User: A tyrosine on a helix, near a proline and a histidine, marks a site on a HEAT repeat domain-containing protein from Sphingobacteriales.

The target sequence is MLSQQLLAKLISSTIGKAKVLELTSTITEQQFPLCDLIDLTFHPDKKIAFRASWILENVLMQNANAYVTDLPYLLHRFPEVNHASSQRHYANILTRLTSSKGHPDIKAALANINMEPVVEKLFDWMIDPKVLVAVKCSAAEALMHLSQRYDWITEELRNQLEFLMRNGTAALQARGKMILKKIQTKS

The starting nanobody, numbered sequentially, is QVQLVESGGGLVQAGGSLRLSCAASGSLSDFSNVGWYRQAPGKQRDFLAVIYSNGFTDYADSVKGRFTISRDNAKNTAYLQMNSLKVEDTAVYYCAARKSFGGTLDYWGQGTQVTVSS

Predicted starting complex, target first:
Amino acid sequence: MLSQQLLAKLISSTIGKAKVLELTSTITEQQFPLCDLIDLTFHPDKKIAFRASWILENVLMQNANAYVTDLPYLLHRFPEVNHASSQRHYANILTRLTSSKGHPDIKAALANINMEPVVEKLFDWMIDPKVLVAVKCSAAEALMHLSQRYDWITEELRNQLEFLMRNGTAALQARGKMILKKIQTKS
Amino acid sequence: QVQLVESGGGLVQAGGSLRLSCAASGSLSDFSNVGWYRQAPGKQRDFLAVIYSNGFTDYADSVKGRFTISRDNAKNTAYLQMNSLKVEDTAVYYCAARKSFGGTLDYWGQGTQVTVSS
Repeated sequence: MLSQQLLAKLISSTIGKAKVLELTSTITEQQFPLCDLIDLTFHPDKKIAFRASWILENVLMQNANAYVTDLPYLLHRFPEVNHASSQRHYANILTRLTSSKGHPDIKAALANINMEPVVEKLFDWMIDPKVLVAVKCSAAEALMHLSQRYDWITEELRNQLEFLMRNGTAALQARGKMILKKIQTKS
Repeated sequence: QVQLVESGGGLVQAGGSLRLSCAASGSLSDFSNVGWYRQAPGKQRDFLAVIYSNGFTDYADSVKGRFTISRDNAKNTAYLQMNSLKVEDTAVYYCAARKSFGGTLDYWGQGTQVTVSS
């Protein structure tokens, strides 16, 4: 039976994608508490934190609606994410969870959670020069999704995207243009 | 498979306190979270509070500061301490235990009535 301590031990050494998928399956089959996996993403050993974040993304990408009751804890911890590899996985998770194409149960659960701290953190990532471009792009997309609920996001997101795109890579410019097109009708 | 039994409900004057208990026939530590909900006649069931296996708690805005959820793993019991009760708090109170995976593997108690008189 998998425990948080055993999982931490199993991911304390180098693992590849095949092992991540195996542990993802074990977590779902044994009904491992998601909050204990989330806690490992904040582990002081950065390699454990990174690998736990990778597994967390895979678990949620495969079956997020099975974890609806864990969303309050996930979103409570989100503003604490500072590790670069964890930022990437958490940004991808947020982009998926906030998508308009997501499961109705997820949409209903998110509507009952005050996500303003999450919005603030996503903007902090867009502003921070140390945050990777891929993370900024995912954060911007999650913010675009959340603008349906928090109207003030639209103007601030537009301003931040235009600023980033002036000095950004071709990938950032392409992604930013797509997001700007999608939000321009709200003003 | 797991049974939940609420107790501690009853009649209380506004401004008073009650402590609700949710006793489980199995181990509460096997669940991702345990929560309290309430339903007044003709209304939807409202979320009140949740406690996770790692000890994290969350509350609905309407009860934050007045209600406190806790658990005692040795007794397989979760508690809802309700202070500064208002007439609006009158409802049937339910506990539920939930697993992360499966979504539909929720276990509910039968409910306990709380009536707050003015």

How does it sit there?

Reply: All structures and effects on binding here are computed from modelled interfaces, not measured. In CDR2, Y52, N54 and F56 surround that tyrosine, the target's Y73. CDR1 hydrogen-bonds to target T69 and D70, while CDR3 reaches target Q31 and Y67. Each mutant is compared with the baseline, the best design so far.

User: What does N33Q do in CDR1?

Reply: It is expected to enhance affinity. Asparagine hydrogen-bonds only to target T69, whereas the longer glutamine also reaches D70 and rests against T69. That reach probably outweighs the bonds that binder S32 and S100 lose to D70. N33Q joins the baseline.

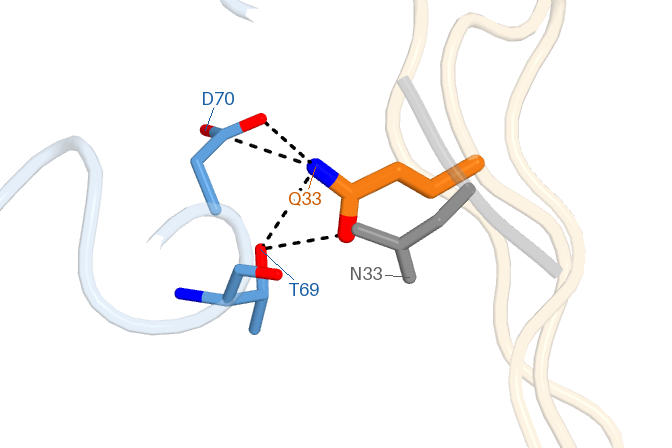
N33Q beside target T69 and D70, with the old side chain gray, the new one orange and target residues blue. In every panel, a dashed line is a polar contact in that particular model; the description keeps to bonds found in a majority of the models.

User: And D58T + G103N, in CDR2 and CDR3?

Reply: Predicted affinity falls sharply, so both are dropped. D58 only grazes target P72 and G103 has no consistent partner, yet the mutant cannot be placed reliably. Those sparse contacts do not explain the loss.

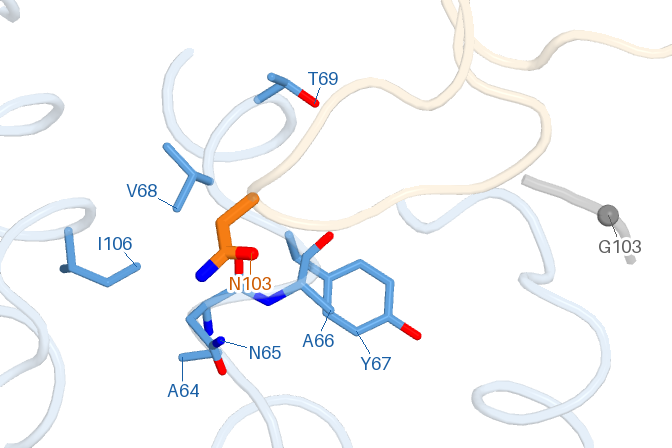
G103N overlaid on the earlier pose, near target A66, Y67 and T69.

User: How about F56S in CDR2 + L105Y in CDR3?

Reply: Predicted affinity is far lower, and the baseline stands. F56 lies against target Y73 and H76, but S56 meets Q160 and F163 in a different pose. Neither residue at 105 holds a contact. Losing the ring at 56 is a plausible cause, though not isolated here.

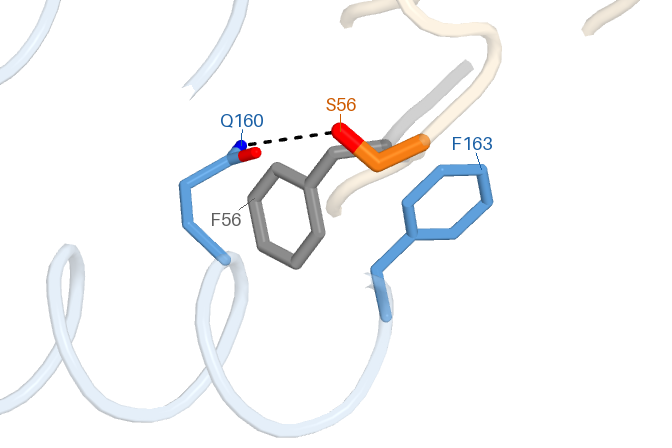
F56S with target Q160 and F163, the old binder overlaid on the new pose.

User: What about F101Y in CDR3?

Reply: This is predicted to strengthen binding, and it is kept. Phenylalanine just brushes target Q31. Tyrosine, which adds a hydroxyl, settles against target M1, F32 and P33 and hydrogen-bonds to the L2 backbone. Binder G102 also gains a backbone bond to Q31. These additions may account for the gain.

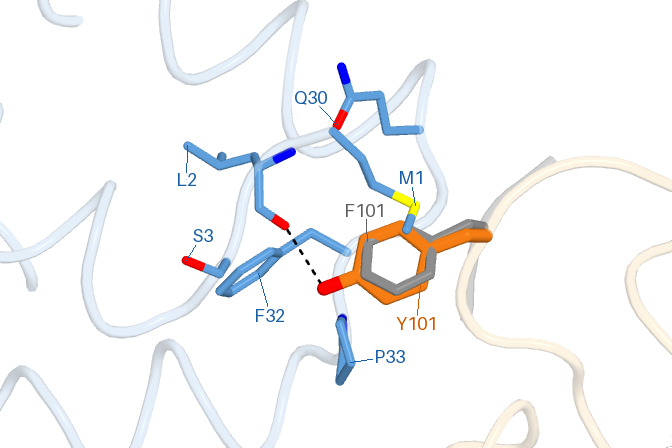
F101Y among target M1, L2, F32 and P33.

User: Next door, S100G?

Reply: Predicted affinity is essentially unchanged, so the baseline stays. Serine's contact with target P33 gives way to glancing ones, and binder Y101 shifts from the target's N-terminus toward Q31 and A66. The serine side chain seems dispensable.

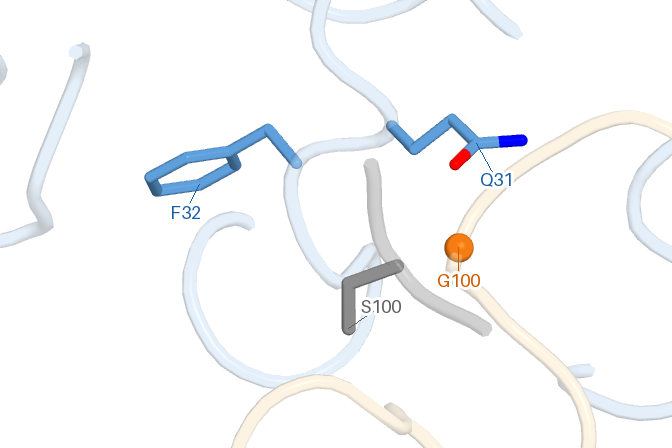
S100G near target Q31 and F32, the old binder overlaid on the new pose.

User: What follows from Y101L + T104N, both in CDR3?

Reply: The pair is expected to reduce affinity and is set aside. Leucine lies on target A66 and Y67, giving up tyrosine's contacts with M1, L2, F32 and P33. Position 104 engages nothing consistently either way. The exchange at 101 may be costly, but the edits are not separated.

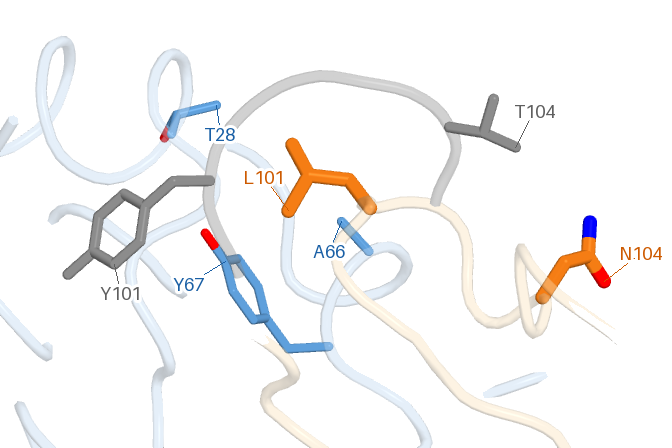
Y101L + T104N with target T28, A66 and Y67, the old binder overlaid on the new pose.

User: And F56M alone?

Reply: Predicted affinity drops steeply, leaving the baseline as it is. Phenylalanine covers target P72, Y73 and H76, while the methionine mutant finds no dependable pose. Methionine is hydrophobic too, so this patch of rings apparently wants a flat aromatic face.

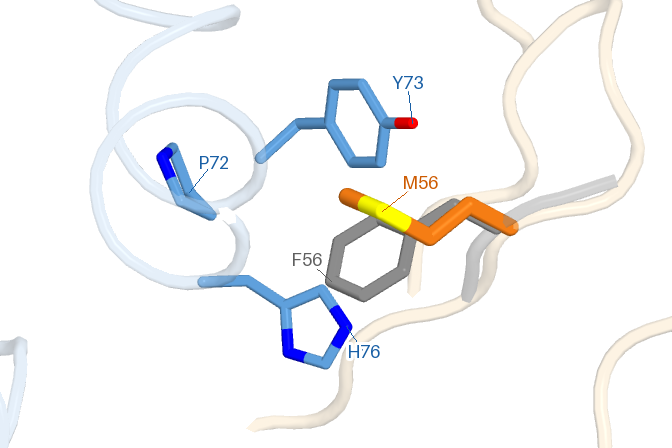
F56M overlaid on the earlier pose, by target P72, Y73 and H76.

User: How does D58Y + L105F fare?

Reply: Predicted affinity rises, and both edits carry forward. Y58 keeps aspartate's contact with target P72 and adds a hydrogen bond to the N112 backbone. Position 105 trades target Q31 for T69, and binder Y101 loses M1 and L2. Aromatic rings often stack well on proline, but the credit belongs to the pair.

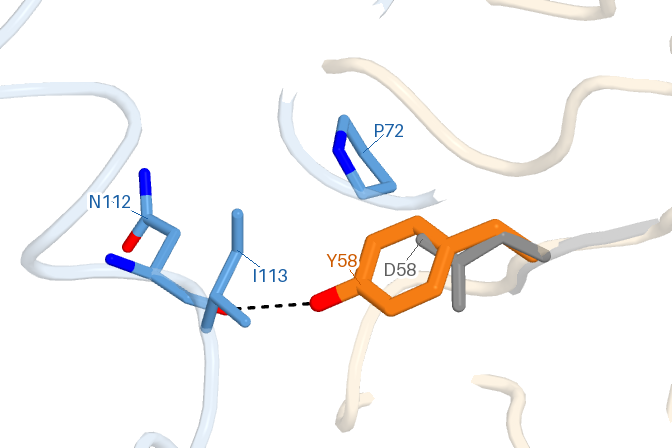
D58Y with target P72, N112 and I113.

User: What of Q33L + S100F + F105I, across CDR1 and CDR3?

Reply: They are predicted to weaken binding greatly, and none is kept. L33 still touches target T69 but cannot hydrogen-bond to it or D70. F100 meets target P33 in place of Q31, I105 lets go of T69, and binder N54 loses C35 and D39. The missing polar bonds probably contribute.

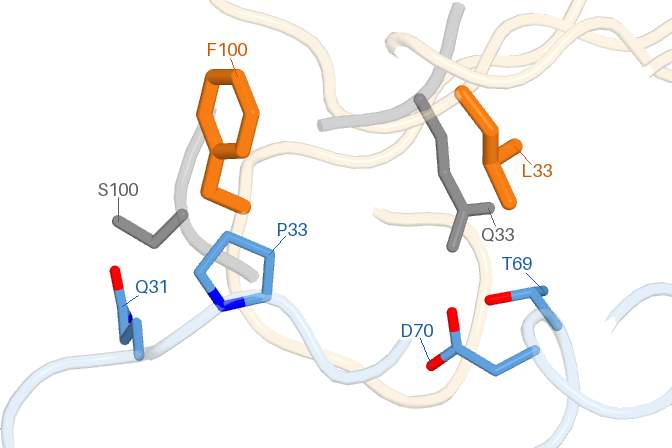
S100F + Q33L near target Q31, P33, T69 and D70.

User: And Y58L with G102R in CDR3?

Reply: Predicted affinity is lower, so the baseline holds. The pose changes: position 58 leaves target P72 and N112 and only skims N159, while R102 lies on W152, where glycine had grazed A66. Either the lost ring or the bulky new charge could be responsible.

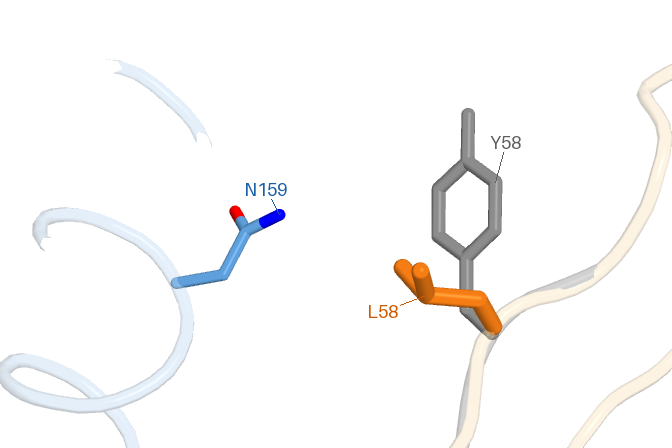
Y58L near target N159, the old binder overlaid on the new pose.

User: What happens with F56L + Y101L + G102A?

Reply: A large fall in affinity is predicted, and the edits are discarded. No reliable pose emerges. In the baseline, Y101 and G102 touch the target only lightly, while F56 covers P72, Y73 and H76. Given F56M, losing that ring could be enough.

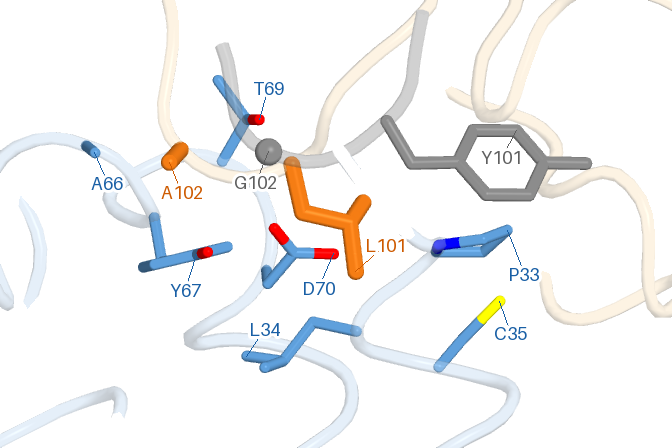
Y101L + G102A overlaid on the earlier pose, near target P33, A66 and Y67.

User: What about Y52V in CDR2?

Reply: It is expected to reduce affinity severely, so Y52 stays. Tyrosine nestles against target C35, D70 and Y73 and hydrogen-bonds to the T69 backbone. With valine, the model cannot settle on a placement, presumably because this short, nonpolar side chain can neither fill the space nor supply the bond.

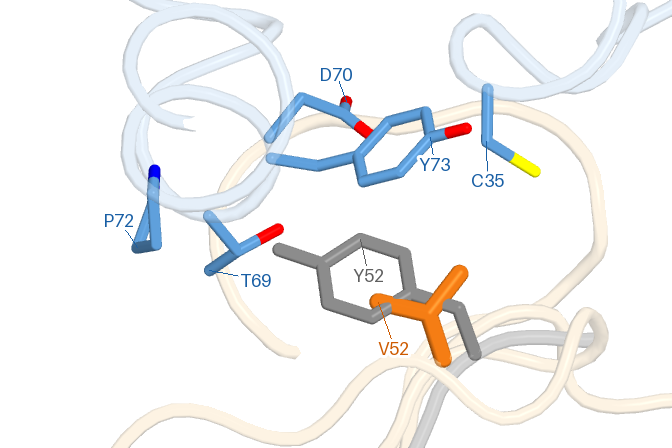
Y52V amid target C35, T69, D70 and Y73.

User: And F56Y with K99G + S100G in CDR3?

Reply: Predicted affinity is higher, and all three enter the baseline. Y56 keeps a ring against target Y73 and H76, though not P72. K99 had no stable partner, S100 rested on target Q31, and both glycines just brush Q31. A more flexible loop might help, but the contacts do not explain the gain.

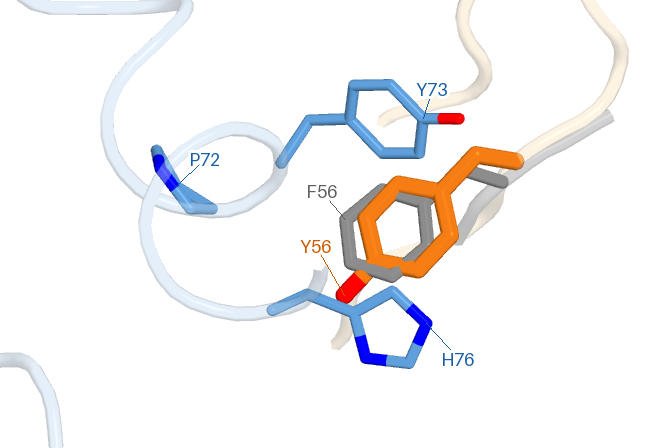
F56Y beside target P72, Y73 and H76.

User: How does Y58H + G100S compare?

Reply: It is predicted to weaken binding and is not adopted. Histidine still lies on target P72, and S100 gains a backbone hydrogen bond to Q31. Since serine and glycine were interchangeable at 100 earlier, the smaller, more polar ring at 58 is the likelier cause.

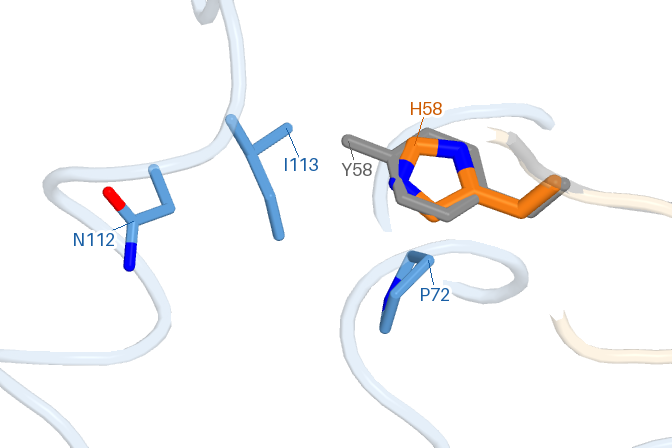
Y58H with target P72, N112 and I113.

User: And Y58T on its own?

Reply: Predicted affinity falls, so tyrosine remains. Its ring rests on target P72, which threonine hardly reaches. This single edit suggests that broad coverage of the proline matters.

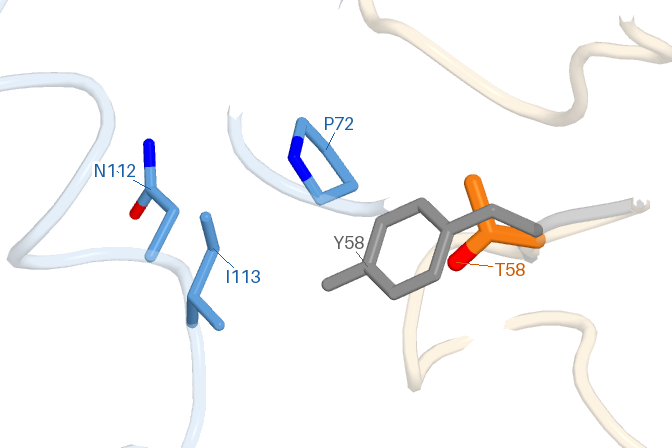
Y58T near target P72, N112 and I113.

User: What does Y101S + F105L do?

Reply: Predicted affinity holds about level, and the baseline is retained. Position 101 exchanges target Q31 and A66 for Y67, and leucine at 105 loses the contact with T69. Neither ring appears essential in this version of CDR3, although the edits could offset each other.

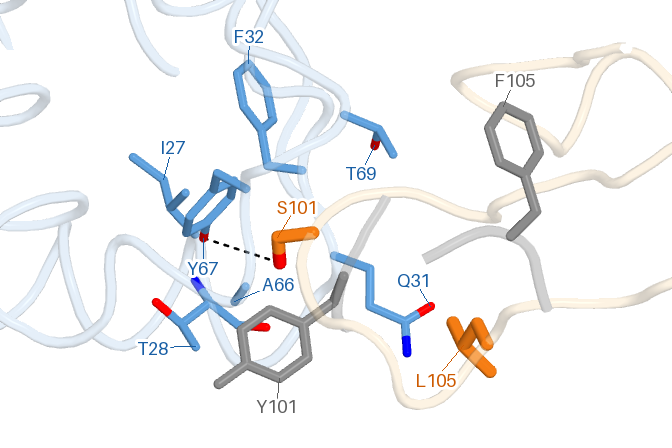
Y101S + F105L near target Q31, A66, Y67 and T69.

User: Which design comes out best?

Reply: The one carrying N33Q + F56Y + D58Y + K99G + S100G + F101Y + L105F. Its predicted affinity is far higher than the starting design's, and its interface is modelled with confidence.

Its sequence is QVQLVESGGGLVQAGGSLRLSCAASGSLSDFSQVGWYRQAPGKQRDFLAVIYSNGYTYYADSVKGRFTISRDNAKNTAYLQMNSLKVEDTAVYYCAARGGYGGTFDYWGQGTQVTVSS

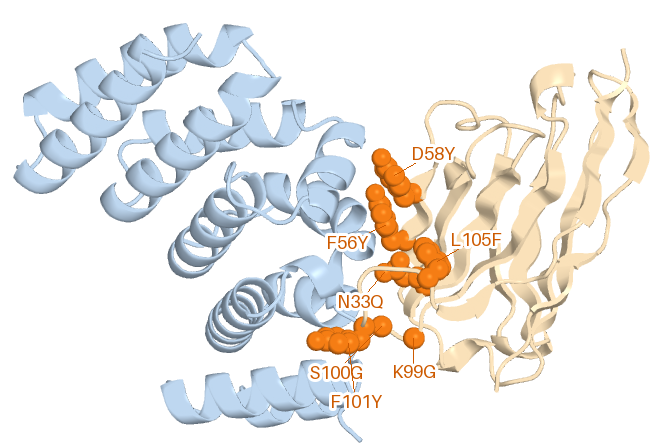
The final complex, with the target pale blue, the binder pale orange and side chains that differ from the start as orange spheres.

User: So what does this target want from a binder?

Reply: The predictions favor aromatic CDR2 side chains along the helix bearing target P72, Y73 and H76. That means tyrosine at 52 against C35, D70 and Y73, phenylalanine or tyrosine at 56 against Y73 and H76, and tyrosine at 58 over P72.

They also favor polar partners nearby. Binder Q33 hydrogen-bonds to target T69 and D70. Binder N54 bonds to D39 and Y73, and binder R98 forms a salt bridge with D70, although neither is varied here.

CDR3 looks more tolerant, accepting glycine at 99 and 100 and, as a pair, smaller residues at 101 and 105. The predictions chiefly argue against small or aliphatic replacements for the CDR2 rings and, less certainly, against a side chain at 33 that cannot hydrogen-bond.